User: The target is a tail fiber assembly protein from Enterobacterales: MKYCALNNGFYRDTTPDDKIPGNVVHISDDEGKRILDSQINGRIQPGDDGFPVLVPYPELTKDERQERAEQKRRSLKSVADTEIEWRQYAVERGKATEEEAAALIAWQDYRLDLMRVDTSKPVWPTPPGEQAS

The starting binder is a nanobody: QVQLQESGGGLVQPGGSLRLSCIASGRDFDKLAVGWFRQVPGKERTFVSGINKSGIITYYVNSVKGRFTISRDRAKNTVYLQMNSLKPEDTAVYYCAAIAKGGKADYWGQGTQVTVSS

Where do they meet?

Expert: On a mostly helical surface of the target. Numbering runs sequentially along each chain, without an antibody scheme. The binder's framework covers target V91 and A101 and forms salt bridges with E92 and E98. CDR2 meets target I105, Q108, D109 and D113, while CDR3 lies against target A102, A103 and I105. All structures and binding effects here are computed, not measured.

User: The first round is I57L+G102S. Binder I57 in CDR2 has no steady contact, and G102 in CDR3 grazes target P128 and G129. What happens?

Expert: The pair is predicted to be advantageous and carries forward. L57 packs against target Q108, and S102 makes a backbone-to-backbone hydrogen bond with target G129. Either could explain the gain, which comes despite some lost packing at binder F37 and I99.

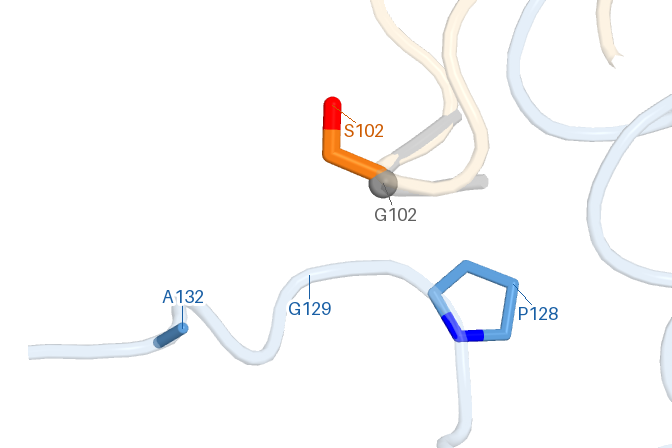
G102S near target P128, G129 and A132, with the old side chain gray, the new one orange and target residues blue. Only one of the repeated predictions is pictured each time, with dashes for its possible hydrogen bonds; the text goes by what most predictions agree on, which may be fewer bonds.

User: What about G50D+K101R? G50 in CDR2 brushes target I105, and K101 in CDR3 brushes target A106, T126 and P128.

Expert: The predicted effect is strongly negative, and no reliable binding arrangement emerges. Aspartate may crowd a charge against hydrophobic I105, though arginine could also contribute.

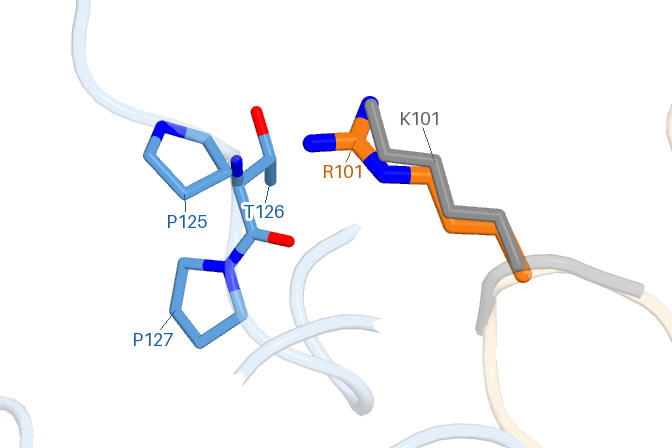
K101R, overlaid on the earlier design's pose, near target P125, T126 and P127.

User: Next is A100D+A105L in CDR3, where the alanines lightly touch target A106 and A102, respectively.

Expert: This is predicted to be advantageous and becomes the best design so far. L105 packs against target E98 and A102, while D100 remains peripheral and binder G103 loses its backbone hydrogen bond to target A103. Leucine's larger nonpolar surface is the likelier cause, though it isn't tested alone.

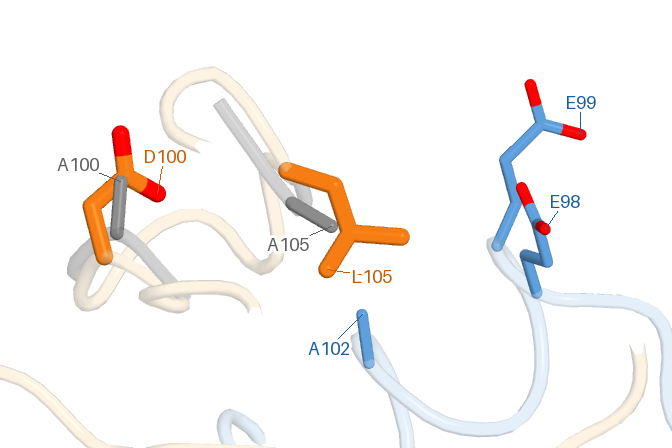
A105L+A100D with target E98, E99 and A102.

User: And Y59F+I99L? Y59 in CDR2 rests on target L104, I105 and Q108, and I99 in CDR3 on target A102.

Expert: They are predicted to be tolerated, without a gain, so neither is kept. F59 preserves the ring's contacts, suggesting that the hydroxyl is dispensable. L99 adds target I105, and CDR2 picks up contacts to no net benefit.

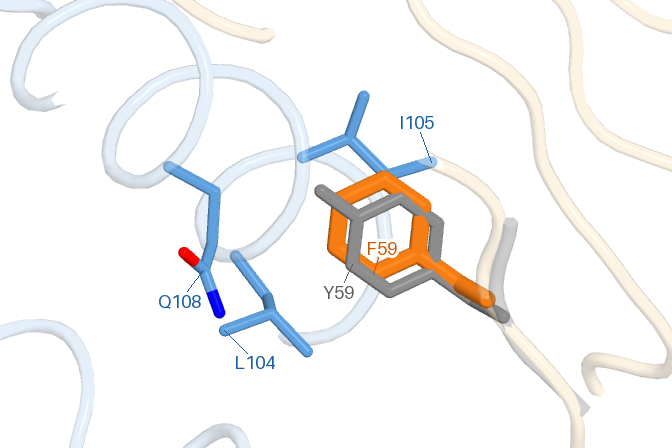
Y59F beside target L104, I105 and Q108.

User: How does N52Y+S102N fare? N52 in CDR2 hydrogen-bonds to target D109, and S102 has its backbone bond to target G129.

Expert: It is predicted to be highly damaging. Y52 packs on target I105, Q108 and D109, but its hydrogen bond goes to Q108. N102 still bonds to G129, though no longer backbone to backbone. The original bonds may matter more than extra packing.

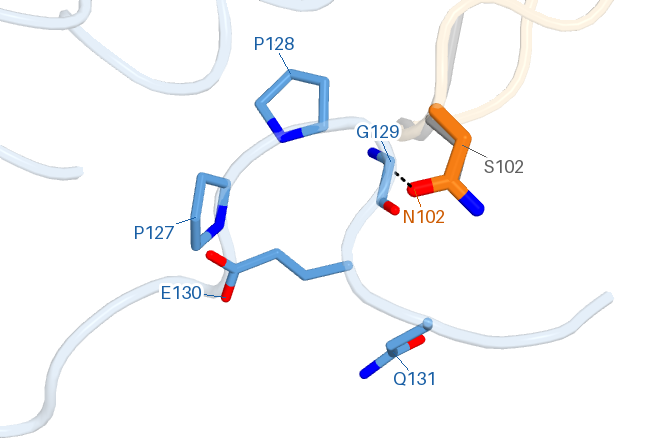
S102N beside the target stretch from P127 to Q131.

User: Now I99Y+S102I, replacing the residues that contact target A102 and G129.

Expert: Here the predicted effect is sharply negative. Y99 packs on target A102 and I105, but I102 loses the G129 hydrogen bond, and binder R45 loses its packing on target E98. The bulkier side chains may shift CDR3.

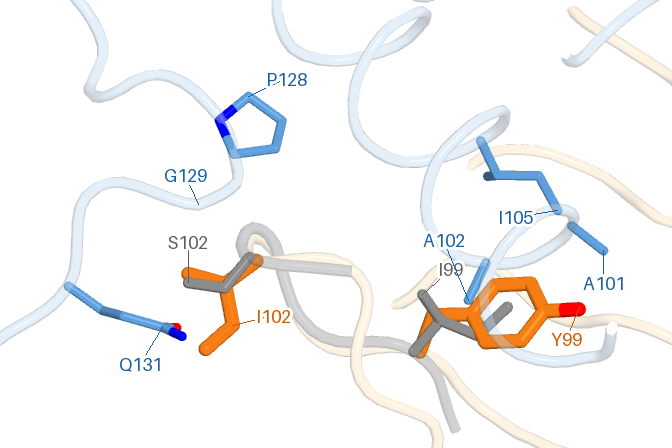
S102I+I99Y with target A101, A102, I105, P128, G129 and Q131.

User: Consider K101V+S102T+G103P+L105Q, all in CDR3. K101 and G103 skim the target around A106, S102 bonds to target G129, and L105 packs on target E98 and A102.

Expert: The set is predicted to be severely damaging, leaving the binder's placement uncertain. Proline restricts the backbone and glutamine gives up nonpolar surface, but no single mutation can be blamed.

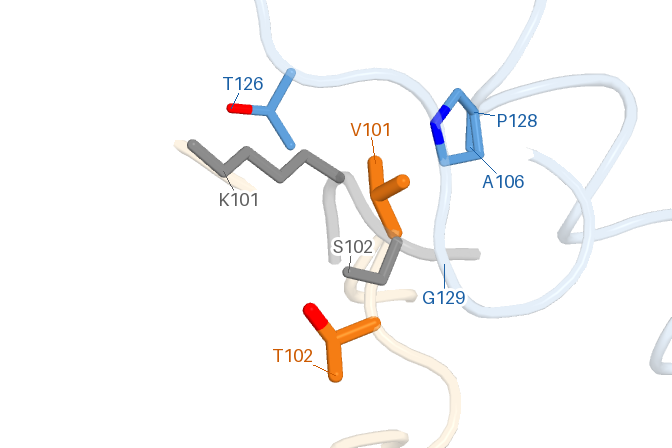
K101V+S102T, overlaid on the earlier design's pose, near target A106, T126, P128 and G129.

User: What of L57E+L105E? L57 now only grazes target Q108, while L105 lies on target E98 and A102.

Expert: The predicted effect is large and negative, with no dependable model of the complex. Both mutations bring negative charge to an acidic surface, and repulsion between binder E105 and target E98 is plausible.

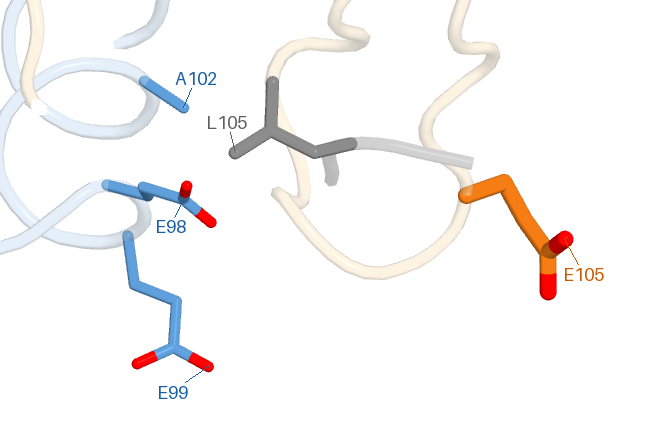
L105E, overlaid on the earlier design's pose, near target E98, E99 and A102.

User: Take I99V+D100Y. I99 packs on target A102, and D100 hardly reaches target A106.

Expert: Predicted binding is essentially unchanged, so the best design so far stands. V99 contacts target A102 and I105, and Y100 stays marginal. Position 99 seems comfortable with several aliphatic side chains, while 100 appears to contribute little.

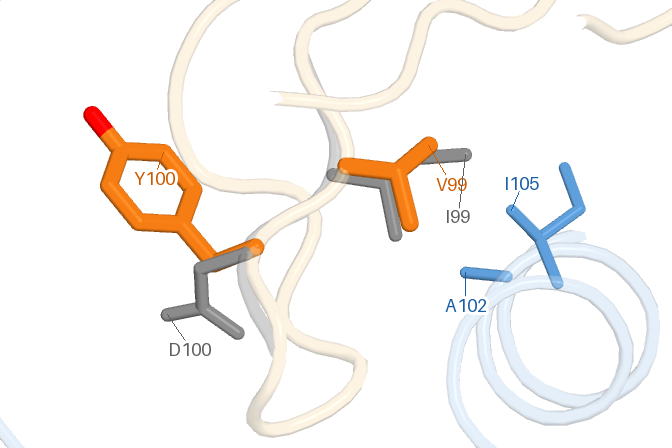
I99V+D100Y with target A102 and I105.

User: And A33V+L57N? A33 in CDR1 just touches target I105, and L57 does likewise with target Q108.

Expert: This pair is predicted to be very damaging, and no binding position can be trusted. Valine may need more room than position 33 offers, although asparagine's share is unknown.

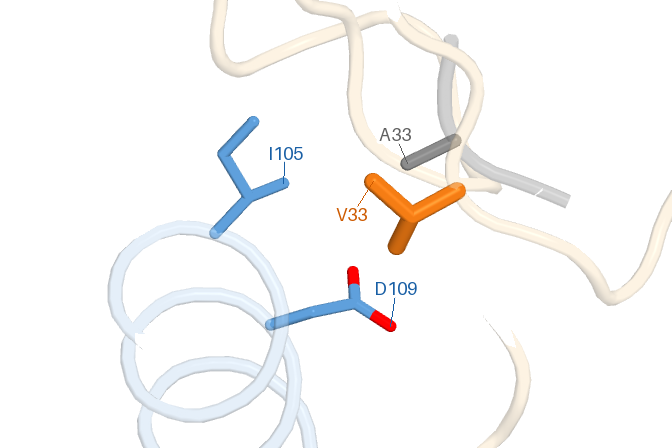
A33V near target I105 and D109.

User: Next, A33K+G103M. A33 brushes target I105, and G103 brushes target A102, A103 and A106.

Expert: The predicted effect is heavily negative. Yet K33 forms a salt bridge with target D109, and M103 packs on target A103, A106 and P128. Binder Y59 loses target L104, but the contacts hardly explain the drop. These positions may need to stay small.

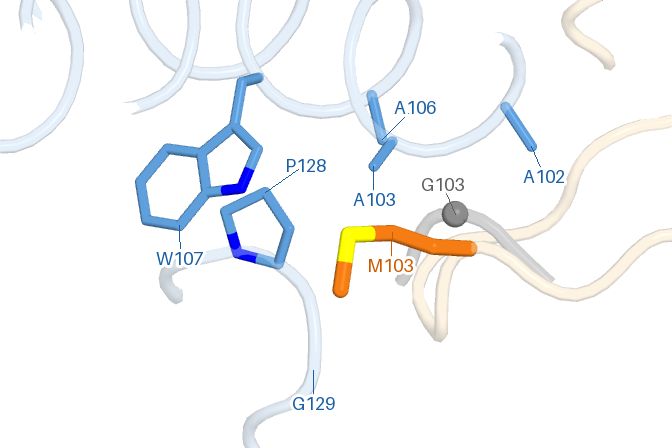
G103M among target A102, A103, A106, W107, P128 and G129.

User: What does Y59R+I99K do? Y59 covers target L104, I105 and Q108, and I99 covers target A102.

Expert: It is predicted to be badly damaging, with no credible bound pose. Placing charges against these largely nonpolar patches probably costs both hydration and packing.

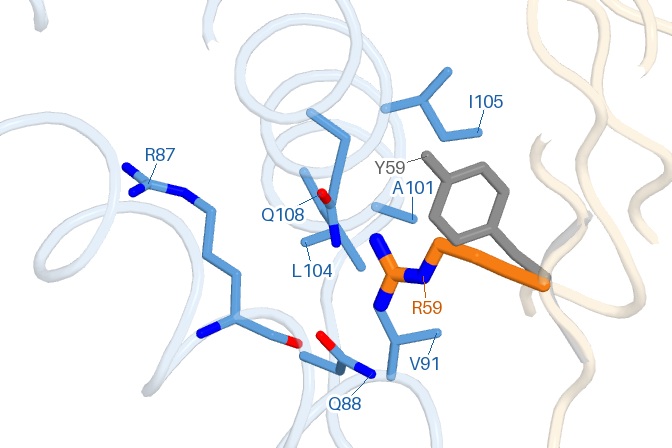
Y59R, overlaid on the earlier design's pose, near target V91, L104, I105 and Q108.

User: How about K53R+I56G+D100S+K101Y? In CDR2, K53 packs on target D109 and pairs with D113, while I56 has no steady partner. D100 and K101 skim target A106.

Expert: The combination is predicted to be tolerated, but brings no improvement and is dropped. R53 forms salt bridges with target D109 and D113. G56, S100 and Y101 make light contact at most, which may explain their latitude.

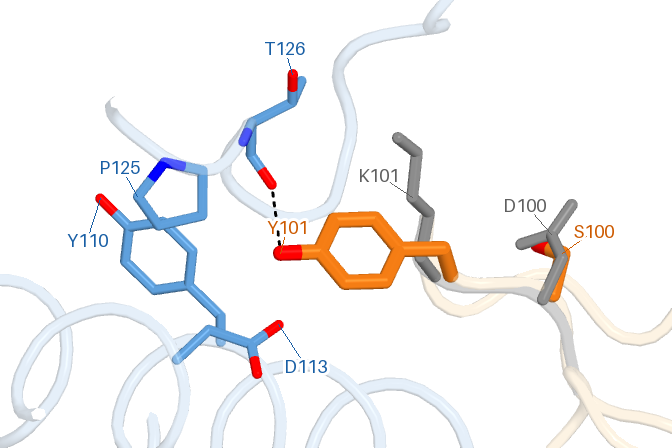
K101Y+D100S with target Y110, D113, P125 and T126.

User: Then K53R+I56D+Y59F+D106K. K53 meets target D109 and D113, and Y59 meets target L104, I105 and Q108. Binder I56 and CDR3's D106 have no stable contacts.

Expert: The predicted effect is positive, making this the best design so far. R53 bridges target D109 and D113, D56 pairs with target R116, F59 keeps the ring's contacts, and L57 packs on target Q108 and L112. K106 has no steady partner. Better charge matching may help, but R53 and F59 each appear earlier in neutral combinations.

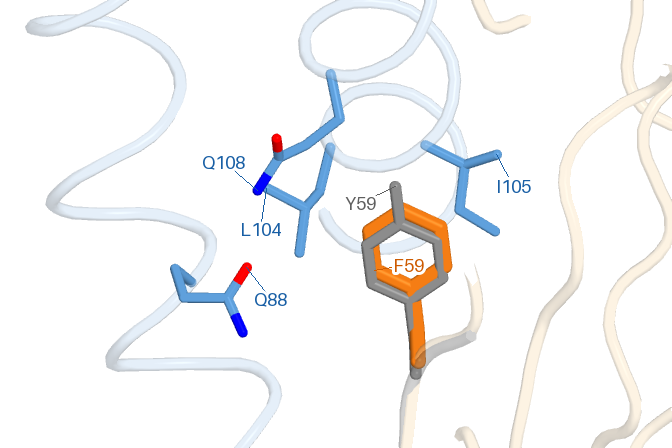
Y59F with target Q88, L104, I105 and Q108.

User: What follows from L57S+D100L? L57 packs on target Q108 and L112, and D100 grazes target A106.

Expert: Both together are predicted to be tolerated, with no advantage, and are not retained. S57 and L100 make only faint contact, while binder R53 and I99 gain contacts that may compensate. Leucine at 57 thus looks optional.

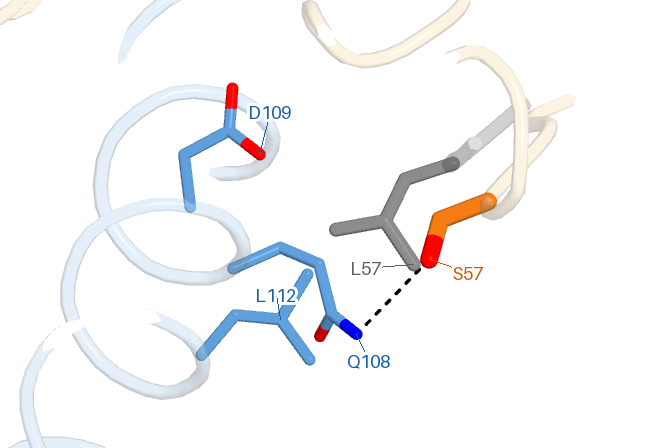
L57S near target Q108, D109 and L112.

User: And D56G+F59Y? D56 pairs with target R116, and F59 rests on target L104, I105 and Q108.

Expert: The predicted effect is neutral, so the best design so far stays. The R116 salt bridge disappears, while Y59 packs as phenylalanine does. This suggests that neither D56 nor F59 is essential to the earlier gain, whose source remains unresolved.

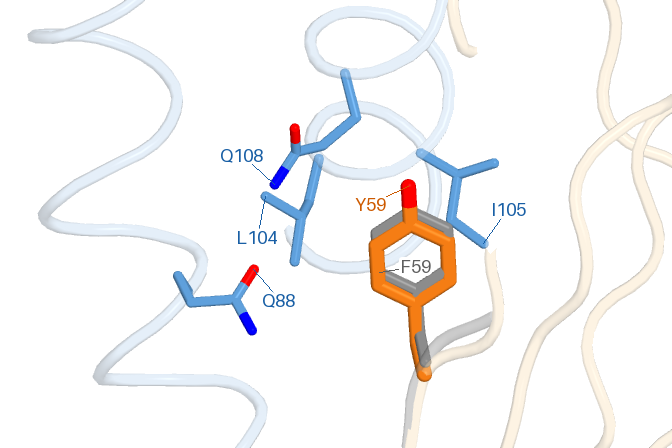
F59Y with target Q88, L104, I105 and Q108.

User: Which design comes out best overall?

Expert: The one carrying K53R+I56D+I57L+Y59F+A100D+G102S+A105L+D106K. It is predicted to bind far better than the start, with a confidently modelled interface: QVQLQESGGGLVQPGGSLRLSCIASGRDFDKLAVGWFRQVPGKERTFVSGINRSGDLTFYVNSVKGRFTISRDRAKNTVYLQMNSLKPEDTAVYYCAAIDKSGKLKYWGQGTQVTVSS

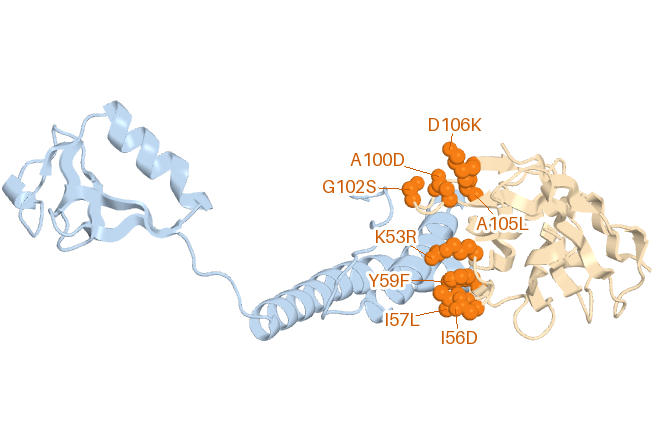
The final complex, with the target pale blue, the binder pale orange and side chains that differ from the start as orange spheres.

User: What does this target want from a binder?

Expert: The predictions favor nonpolar packing along the helical surface: an aromatic ring at binder 59 against target L104, I105 and Q108, an aliphatic residue at 99 against target A102, and leucine at 105 against target E98 and A102. Around these, they favor N52 bonding to target D109, lysine or arginine at 53 facing target D113, and S102 with its backbone bond to target G129.

The framework, never varied here, completes the modelled interface. Binder F37, R45 and W108 meet target E98, F47 covers target V91 and A101, and N62 and K65 engage target E92.

Binder positions 56 and 100 accept varied side chains, and 57 accepts serine as well as leucine. The predictions disfavor charges at 59 or 99, polar replacements for L105, and larger residues at 33, 50, 52, 102 or 103, although each warning rests on combined mutations. Extra contacts alone do not ensure better predicted binding.